# Fitting an antibody Fv to the acidic, aromatic face of a CPCC domain protein

The site on this cysteine-rich CPCC domain-containing protein from Gammaproteobacteria posed a problem of mixed chemistry. Aromatic and aliphatic side chains lay among aspartates and glutamates, so a binder covering the hydrophobic patches also had to deal with carboxylates, which are costly to strip of water.

Target sequence: MKIEYCPLCGWGPLEKPYESMEELWFSYDICDCCGCEYGLDDNEPYYEKWVSEGCRWLYPEAKPTGWRLQDQLQHQIRPWPPNPLT

Starting antibody Fv: VH: EVQLLESGGGLVQPGGSLRLSCAASGFTFSDYAMSWVRQAPGKGLEWVSSIGGKRRKSYYADSVKGRFTISRDNSKNTLYLQMNSLRAEDTAVYYCARYPGNTGNQGGNTAVWGQGTTVTVSS VL: QAVLTQPASLSASPGASASLTCTLRSGINVGKHSTYWYQQKPGSPPQYLLRYFSDSNKQQGSGVPSRFSGSKDASANAGILLISGLQSEDEADYYCMIFHSGEEVFGGGTKLTVL

In silico complex, binder last:
């Protein structure tokens, strides 16, 4: 199963997709949106922190015009606590 | 307490083989990527090889590719390095290291090193 | 070209500060990597000091004094280890490391001398 979107926050499509979750975790790459370092921060506590801080962008200049959290979260590929929009 | 203990070092002739072992305890072994890092006498740290927690992906330094094989047995909490076709330049202290992990345990997320095992390749 | 470059040596006085640099090769952006720092004393394995990605995403090693801290210099494309209030026991070799495509990449190390 290819990983084309950040599994924590749904940002993508990723420029370099991963062939598996293990490859993503082993990469230690950092998401431009949520700032998650894969292999380190790709976990539920980091997700909860990101949500509690308002789903802020690590690099605000990377945020697309017209961006909506609801649209991004439809790409979330891993089960998380209740969707922050509800 | 997280612990890593290397063994299997020794004196070997060029062209010989050795298998290093690293016994892990104090953490969920299969959750962590692991590596071997070596240090030749008087030199800096040199990464040798790494393996993912689920054993699907491994990486090797160019200097050891084709000669060394990293493996792990998650049921025994043990990391291995099979070293074949040894050369004098492989002489070093070999350290077992744990990558920082995605465990959700805040106290367990740091890199950890073992004490090292010495490999000497000499005629 | 080496991926990480560290000065071979640095000297500083007791009580002063030392700023140890770890410069990434052109094409690898310090803003996209955590910098990991290790201390090694003679005859001992390396010991983890700290990791720095940003002021809000960093980690101090267990038992590592707060006078050790990390930062980045984006204009120099470098990670920085700052050691303030230098003590004689800080005399050691210091290595930086980044993960790059799943591999550990070490700098050549800096020997810090406290005079």
């Amino acid at each position: 199963m290819k990983i084309e979107y950040c599994p924590l926050c749904g940002w993508g499509p990723l420029e370099k997709p991963y062939e598996s979750m293990e490859e993503l975790w082993f990469s230690y790459d950092i998401c431009d949106c949520c700032g998650c370092e894969y292999g380190l921060d790709d976990n539920e506590p980091y997700y909860e922190k990101w949500v509690s801080e308002g789903c802020r962008w690590l690099y605000p200049e990377a945020k697309p015009t017209g961006w909506r959290l609801q649209d991004q979260l439809q790409h979330q590929i891993r089960p998380w606590p209740p969707n922050p929009l509800t | 307490e997280v612990q890593l203990l290397e063994s299997g070092g020794g004196l070997v002739q060029p062209g010989g083989s050795l298998r290093l072992s690293c016994a892990a305890s104090g953490f969920t072994f299969s959750d962590y990527a692991m590596s071997w890092v070596r240090q030749a006498p008087g030199k800096g740290l040199e990464w040798v090889s790494s393996i993912g927690g689920k054993r699907r992906k491994s990486y090797y330094a160019d200097s050891v590719k084709g000669r060394f094989t990293i493996s792990r047995d998650n049921s025994k909490n043990t990391l291995y390095l099979q070293m074949n076709s040894l050369r004098a330049e492989d002489t070093a202290v070999y350290y077992c290291a744990r990558y920082p992990g995605n465990t959700g345990n805040q106290g367990g997320n740091t890199a950890v090193w073992g004490q090292g095992t010495t490999v000497t390749v000499s005629s | 070209q080496a991926v990480l470059t560290q000065p071979a040596s640095l000297s500083a006085s007791p009580g002063a500060s030392a700023s140890l640099t770890c410069t990434l090769r052109s094409g690898i952006n310090v803003g996209k990597h955590s910098t990991y720092w290790y201390q090694q004393k003679p005859g001992s394995p390396p010991q983890y000091l700290l990791r720095y990605f940003s002021d809000s995403n960093k980690q101090q090693g267990s038992g590592v004094p707060s006078r050790f801290s990390g930062s980045k210099d984006a204009s120099a494309n470098a990670g920085i280890l700052l050691i303030s209030g230098l003590q004689s026991e800080d005399e050691a070799d210091y290595y930086c490391m980044i993960f790059h495509s799943g591999e550990e990449v070490f700098g050549g190390g800096t020997k810090l001398t406290v005079l």

All structures and binding effects described here were computed from modelled interfaces, and none was measured. Binder residues carry the prefix H: for the heavy chain or L: for the light chain, and residues without a prefix belong to the target. Numbering runs sequentially along each chain. Each variant was compared with its parent, the best design at that point.

## L:F99L

The L:F99L variant, altered in CDR-L3, was predicted to engage the target less strongly than the parent did. L:Phe99 had packed against Tyr28, and with leucine there the complex could not be modelled with confidence. Leucine is hydrophobic but lacks a flat aromatic face, which may be what Tyr28 needed. The mutation was dropped.

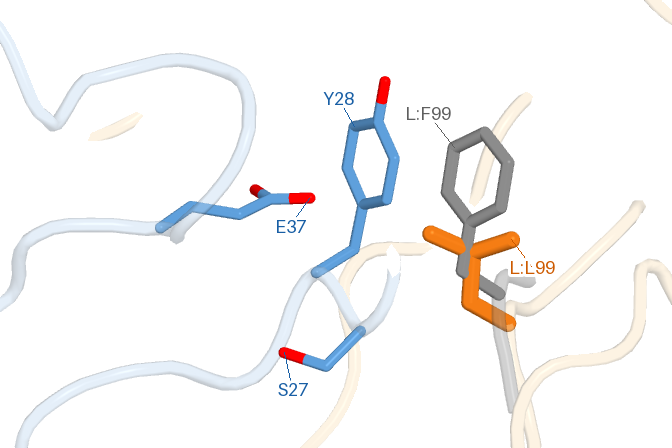
L:F99L laid onto the parent's pose, with the old side chain in gray, the new one in orange, and target residues Ser27, Tyr28 and Glu37 in blue. Each close-up shows one of several predicted models, with close polar atoms joined by dashes; the text follows the consensus of the predictions, so the two can differ.

## H:S50Y

Variant H:S50Y, in CDR-H2, behaved in the models as a compromised binder. The small H:Ser50 had sat against Phe26, whereas the tyrosine variant found no reliable binding orientation. A large ring probably took up room that Phe26 itself needed. Serine stayed.

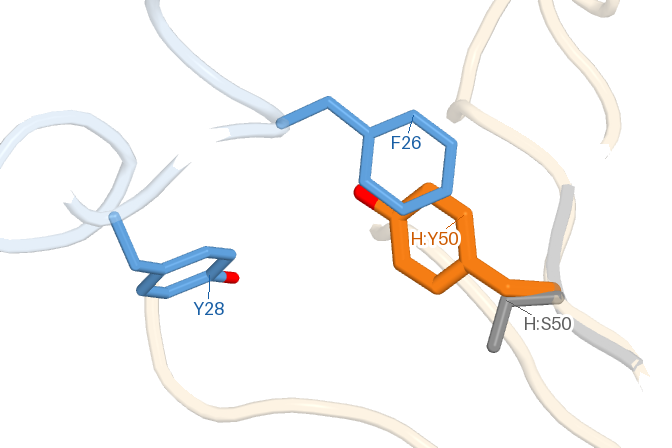
H:S50Y laid onto the parent's pose, beside target residues Phe26 and Tyr28.

## L:Y36F

With L:Y36F introduced in CDR-L1, the predicted affinity for the target fell. L:Tyr36 had formed a hydrogen bond with Glu37, and the variant gave no trustworthy model of the complex. Because phenylalanine differs only by the missing hydroxyl, loss of that bond was the likely cause. The parent was retained.

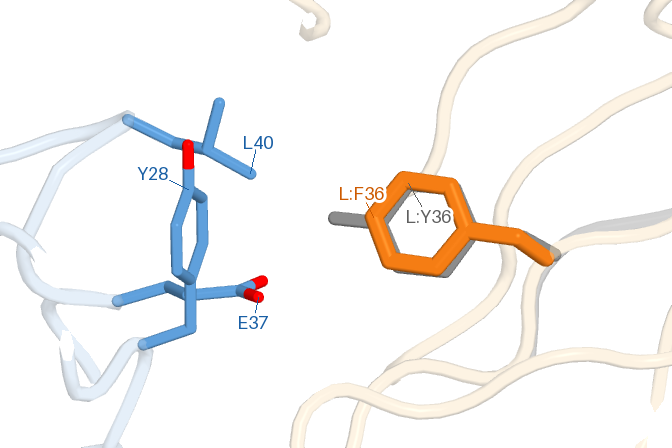
L:Y36F with target residues Tyr28, Glu37 and Leu40.

## H:Y99W

For H:Y99W, in CDR-H3, computed binding deteriorated versus the parent. H:Tyr99 had rested against both Phe26 and Tyr28, but the placement of the tryptophan variant was too uncertain to assign contacts. The wider indole may have fitted poorly against these rings, and it was not carried forward.

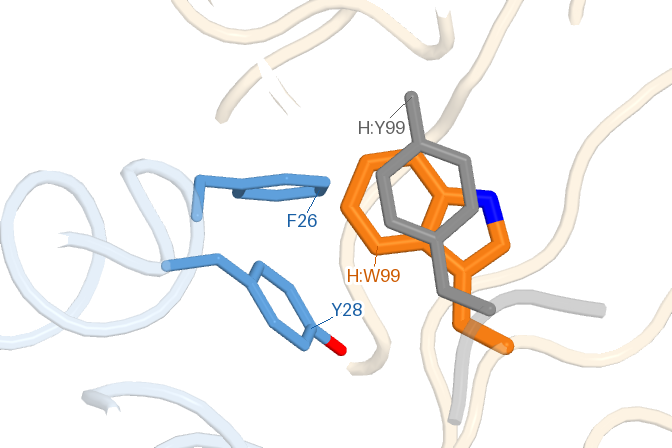
H:Y99W with target residues Phe26 and Tyr28.

## H:G52N

The H:G52N mutation in CDR-H2 worsened the predicted affinity. H:Gly52 had only grazed Glu22 and Phe26, and with asparagine no dependable complex emerged. So light a contact explained little, although glycine may have provided clearance or a backbone shape that the loop required. The starting design remained the parent.

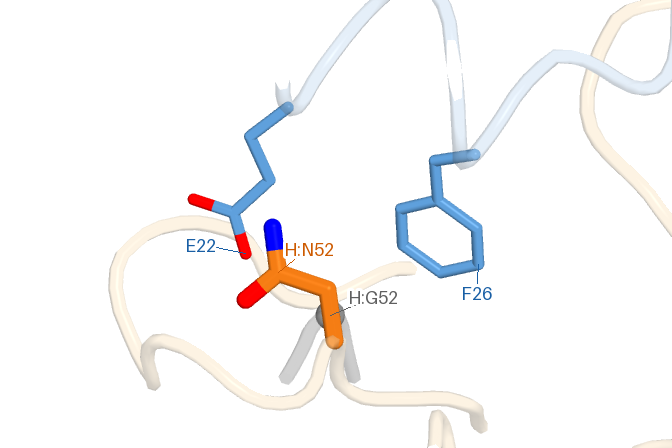
H:G52N laid onto the parent's pose, near target residues Glu22 and Phe26.

## H:R55Y

Following H:R55Y in CDR-H2, the modelled complex showed improved binding. H:Arg55 had hydrogen-bonded to Glu22 through its backbone, without forming a salt bridge. H:Tyr55 kept that bond and also packed against Glu22. The gain plausibly came from exchanging a flexible side chain, whose charge had no direct partner on the target, for a ring that could lie along the glutamate. This variant became the parent.

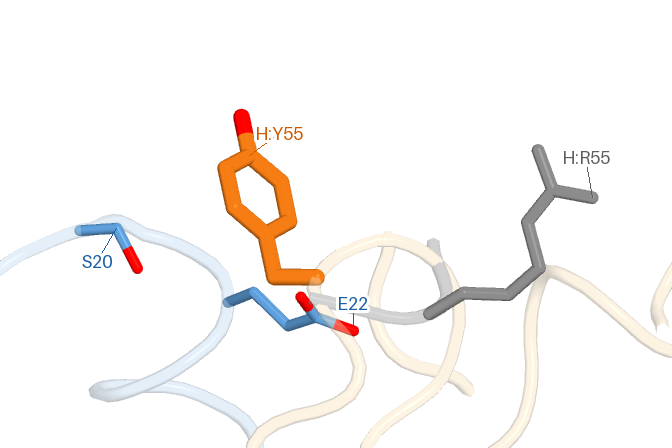
H:R55Y with target residues Ser20 and Glu22.

## L:G31R

The L:G31R variant, altered in CDR-L1, was predicted to engage the target far more strongly than the parent did. L:Gly31 had offered only a backbone hydrogen bond to Tyr59. L:Arg31 preserved it, packed against Tyr59 and reached Glu61 to form a salt bridge. Arginine appeared to suit this spot because its long side chain could cover an aromatic ring while delivering a positive charge to the nearby acid. The mutation was kept, making H:R55Y + L:G31R the parent.

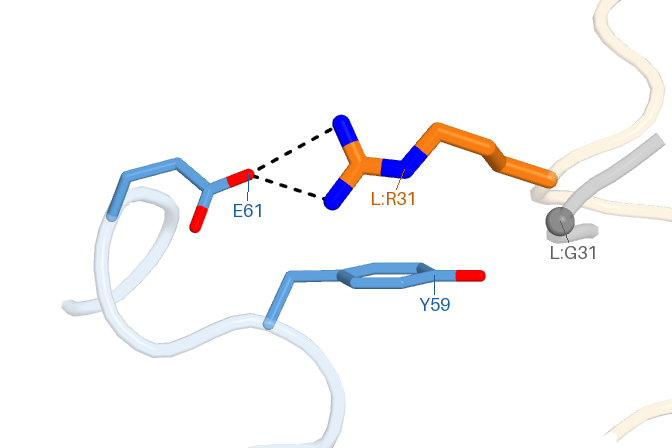
L:G31R with target residues Tyr59 and Glu61.

## L:F99Y

Variant L:F99Y, in CDR-L3, behaved in the models as a binder roughly equivalent to the parent. Tyrosine packed against Tyr28 as phenylalanine had, and a new hydrogen bond between the backbones of L:Gly102 and Ser27 brought no clear benefit. Taken with the leucine result, this suggested that the ring mattered here and the hydroxyl was optional. L:Phe99 was retained.

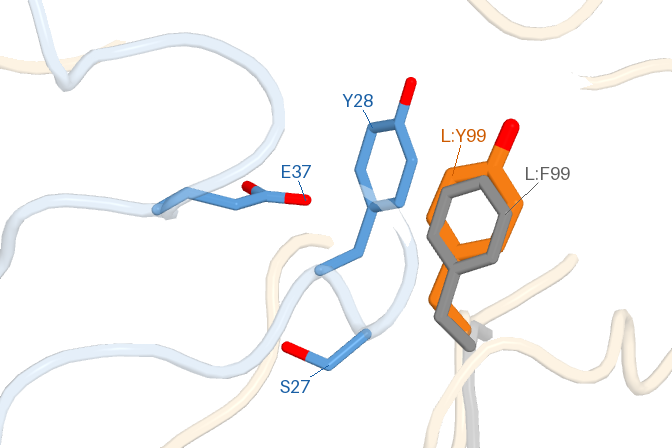
L:F99Y with target residues Ser27, Tyr28 and Glu37.

## L:R51Y

With L:R51Y introduced in the light-chain framework, the predicted affinity fell steeply. In the parent, L:Arg51 formed a salt bridge with Glu37 and leaned on Leu40. Tyrosine kept only the Leu40 contact. Elsewhere, H:Lys57 gained packing against Phe26 and H:Tyr55 lost its packing against Glu22. The likeliest reading was that Glu37 needed a countercharge, which hydrophobic contact could not replace. Arginine stayed.

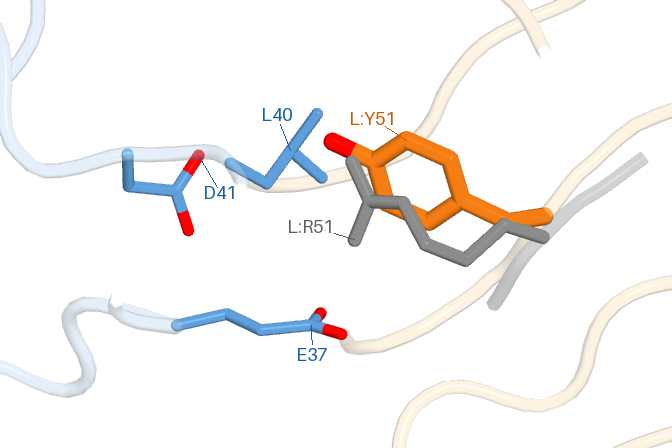
L:R51Y with target residues Glu37, Leu40 and Asp41.

## L:Y36D

For L:Y36D, in CDR-L1, computed binding deteriorated sharply versus the parent. The hydrogen bond from L:Tyr36 to Glu37 disappeared, and the aspartate made no persistent contact with the target, although H:Asn102 gained packing against Leu40. Aspartate is much shorter than tyrosine and would be expected to repel a nearby glutamate. Both this variant and L:Y36F pointed to a need for a donor long enough to reach Glu37. The mutation was discarded.

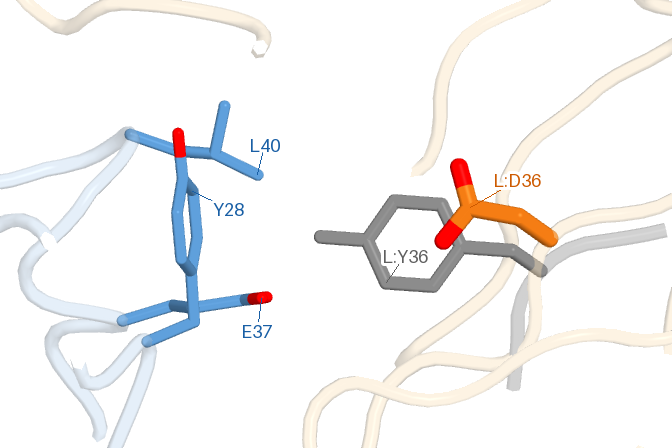
L:Y36D with target residues Tyr28, Glu37 and Leu40.

## L:F53V

The L:F53V mutation in CDR-L2 improved the predicted affinity. L:Phe53 had touched Ile30 and Leu58, while valine reached only Ile30. Around it, L:Arg51 gained a salt bridge with Asp41, L:Tyr36 packed against Glu37 and H:Asn102 packed against Leu40, though L:Arg31 lost its backbone hydrogen bond to Tyr59.

Removing the ring may have let the surrounding residues settle closer to the target's acidic loop, so that a contact given up locally was repaid elsewhere. The parent became H:R55Y + L:G31R + L:F53V.

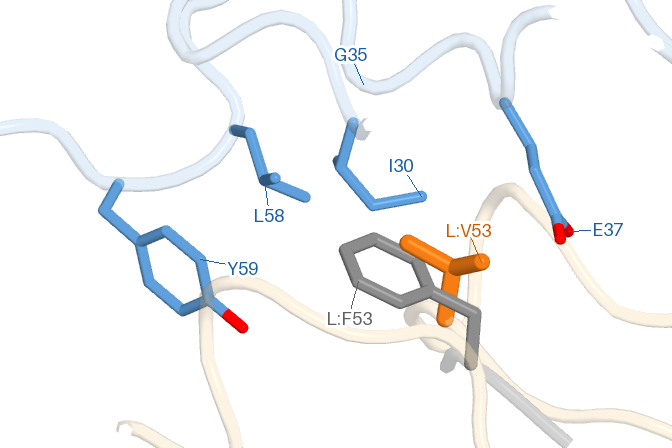
L:F53V with target residues Ile30, Gly35, Glu37, Leu58 and Tyr59.

## H:I51L

Following H:I51L in CDR-H2, the modelled complex showed essentially unchanged binding. Isoleucine and leucine each only brushed Phe26. H:Tyr55 gained packing against Phe26 as H:Ser50 lost it, and both the H:Lys54 backbone bond to Glu22 and the H:Lys57 salt bridge with Glu23 disappeared. These shifts had no evident net effect, and the parent was kept.

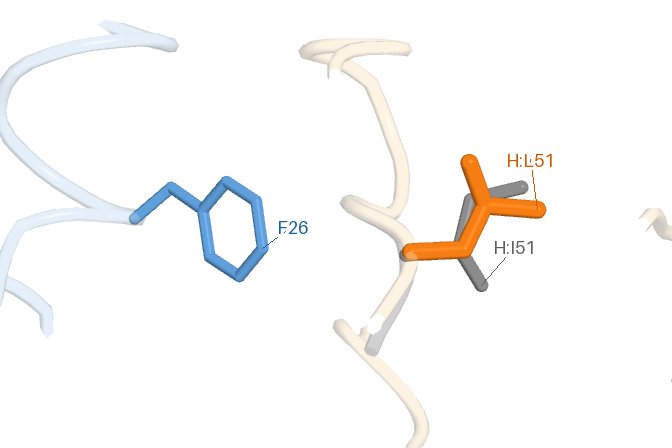
H:I51L with target residue Phe26.

## L:V53P

The L:V53P variant, altered in CDR-L2, was predicted to engage the target less strongly than the parent did. Proline packed against Ile30 as valine had. L:Arg31 recovered its backbone bond to Tyr59, and L:Lys32 gained hydrogen bonding to the Ile30 backbone. The heavy chain, however, lost the contacts of H:Ser50 with Phe26, H:Lys54 with Glu22 and H:Lys57 with Glu23.

The same losses had been tolerated in H:I51L, so the contacts did not fully explain the result. Proline is compact like valine, but it restricts the backbone and removes an amide hydrogen, which may have strained the loop. Valine was retained.

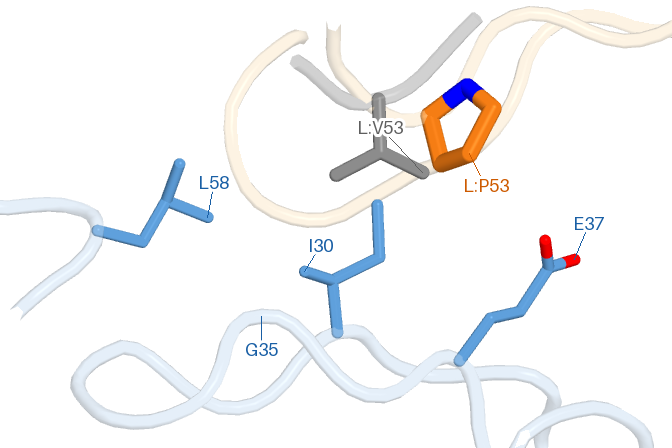
L:V53P with target residues Ile30, Gly35, Glu37 and Leu58.

## L:V53Y

Variant L:V53Y, at the same CDR-L2 position, behaved in the models as a severely compromised binder. Tyrosine kept the Ile30 contact and reached Leu58, as the original phenylalanine had. Meanwhile, L:Arg51 lost its salt bridge with Asp41, L:Tyr36 its packing against Glu37, and L:Asn57 its packing against Tyr46. This partly reversed the changes seen with L:F53V and supported the inference that a ring here held neighbouring residues away from their partners. The parent was unchanged.

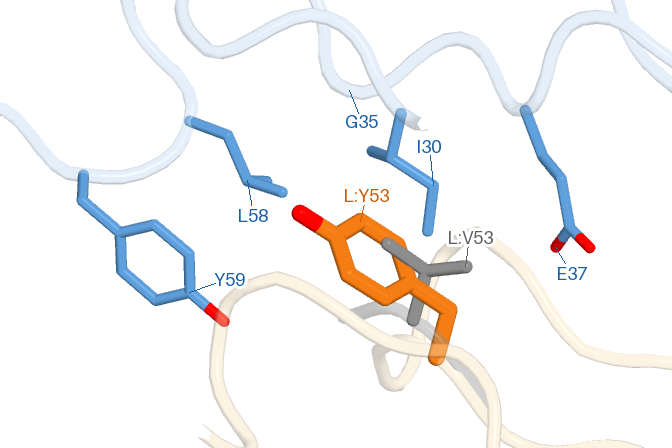
L:V53Y with target residues Ile30, Gly35, Glu37, Leu58 and Tyr59.

## H:R56D

For H:R56D, in CDR-H2, computed binding held about steady versus the parent. H:Arg56 had made only marginal contact with Glu22. Aspartate placed a like charge close to that glutamate, and the H:Lys54 backbone bond to Glu22 was lost. Water may have screened the repulsion at this loosely engaged position. The mutation was not adopted.

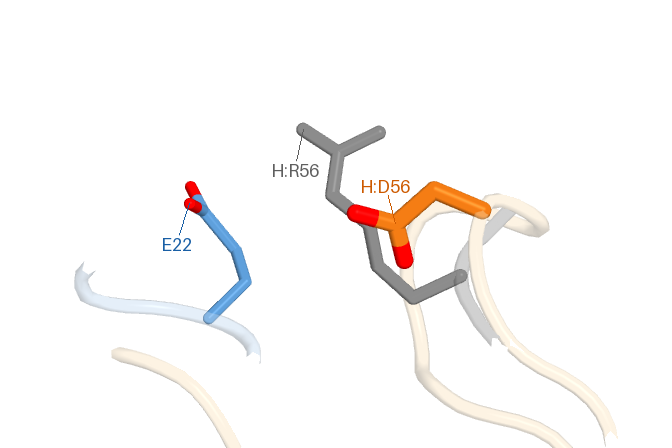
H:R56D with target residue Glu22.

## L:N57I

The L:N57I mutation in CDR-L2 worsened the predicted affinity. L:Asn57 had hydrogen-bonded to the Gly35 backbone and to Asp41 while resting against Tyr46. Isoleucine merely packed against Gly35, and the H:Lys54 bond to Glu22 and the H:Lys57 salt bridge with Glu23 were also lost. A nonpolar side chain probably left the amide's former partners unsatisfied. Asparagine stayed.

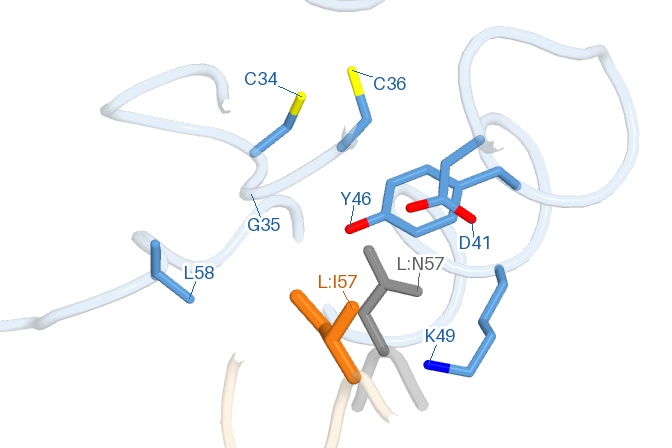
L:N57I with nearby target residues, including Gly35, Asp41 and Tyr46.

## L:S56E

With L:S56E introduced in CDR-L2, the predicted affinity stayed about level. Glutamate kept the backbone hydrogen bond that L:Ser56 had made to Lys49. It also packed against Glu53 and the target's Arg56, forming a salt bridge with the latter, while H:Lys54 lost its backbone bond to Glu22. The new attraction may have been offset by the nearby charge of Glu53 or by the cost of ordering a flexible side chain. Serine was retained.

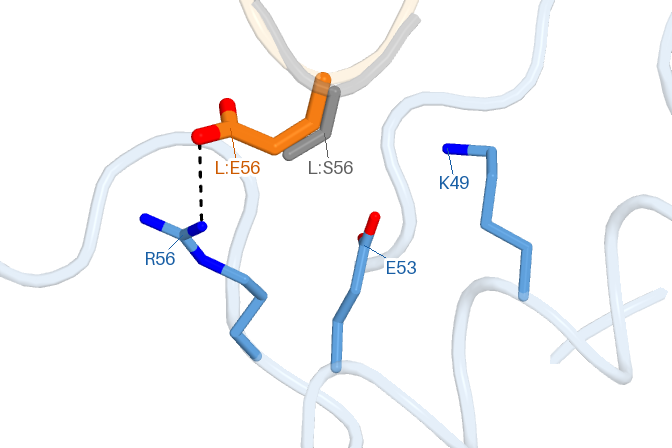
L:S56E with target residues Lys49, Glu53 and Arg56.

## H:R56N

Following H:R56N in CDR-H2, the modelled complex showed much the same binding as the parent. Where H:Arg56 had skimmed Glu22, asparagine made no lasting contact. H:Tyr55 gained packing against Phe26, and the H:Lys54 backbone bond to Glu22 was again lost. Positive, negative and neutral residues had all fared alike here, suggesting that this side chain contributed little. The parent was kept.

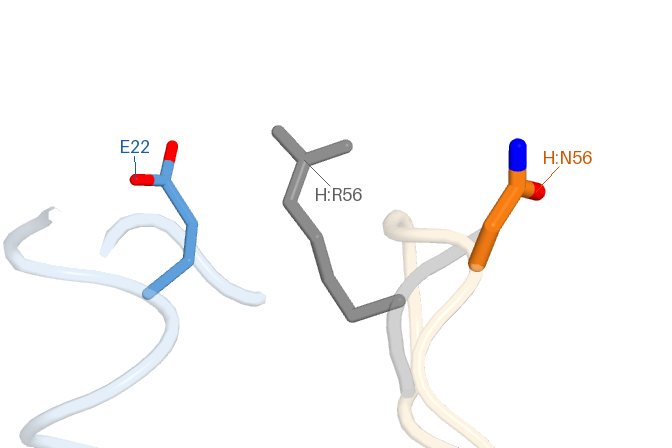
H:R56N with target residue Glu22.

## H:R55Y + L:G31R + L:F53V

The best design overall carried H:R55Y + L:G31R + L:F53V. It was predicted to bind far better than the starting Fv, and its interface was modelled with confidence.

Final sequence: VH: EVQLLESGGGLVQPGGSLRLSCAASGFTFSDYAMSWVRQAPGKGLEWVSSIGGKYRKSYYADSVKGRFTISRDNSKNTLYLQMNSLRAEDTAVYYCARYPGNTGNQGGNTAVWGQGTTVTVSS VL: QAVLTQPASLSASPGASASLTCTLRSGINVRKHSTYWYQQKPGSPPQYLLRYVSDSNKQQGSGVPSRFSGSKDASANAGILLISGLQSEDEADYYCMIFHSGEEVFGGGTKLTVL

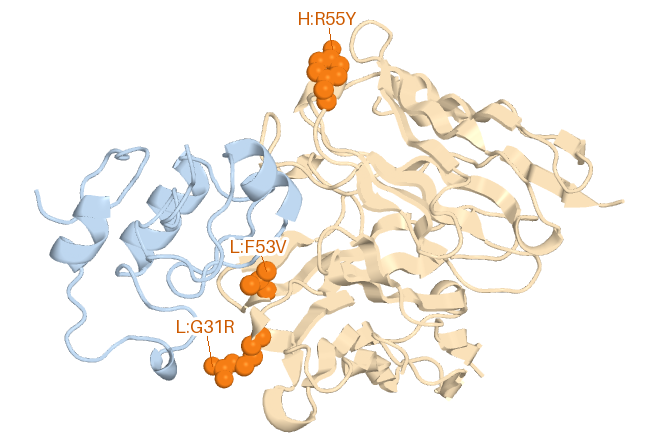
The whole final complex, with the target in pale blue, the binder in pale orange and the side chains changed by H:R55Y + L:G31R + L:F53V as orange spheres.

## What the predictions favored at this site

The predictions favored cations and hydrogen-bond donors placed within direct reach of the target's acids. Glu37 appeared central, held by L:Ser34, the hydroxyl of L:Tyr36 and the charge of the framework residue L:Arg51. Asp41 paired with L:Arg51 and the polar amide of L:Asn57. The largest predicted gain came from L:Arg31, which covered Tyr59 and paired with Glu61. Salt bridges from L:Lys32 to Asp32 and from H:Lys57 to Glu23 fitted the same pattern, though neither residue was mutated.

Around Phe26 and Tyr28, the models favored aromatic rings of the existing size alongside small residues: H:Tyr99, phenylalanine or tyrosine at L:99, H:Ser50 and H:Gly52. H:Ala33, H:Tyr59 and H:Pro100 completed this patch, and H:Asn102 held the loop at Gly39, Leu40 and Asp42, all untested by mutation. Against Ile30, a compact valine at L:53 did best. Tyrosine was preferred to arginine at H:55, although its contact with Glu22 did not persist in the final model, leaving the reason uncertain.

The changes tried at H:51, H:56 and L:56 made little predicted difference, even when they added a salt bridge. The predictions argued against removing the polar partners of Glu37 and Asp41, adding bulk at H:50, H:52 or H:99 beside Phe26, giving up the ring at L:99, and placing an aromatic residue or proline at L:53.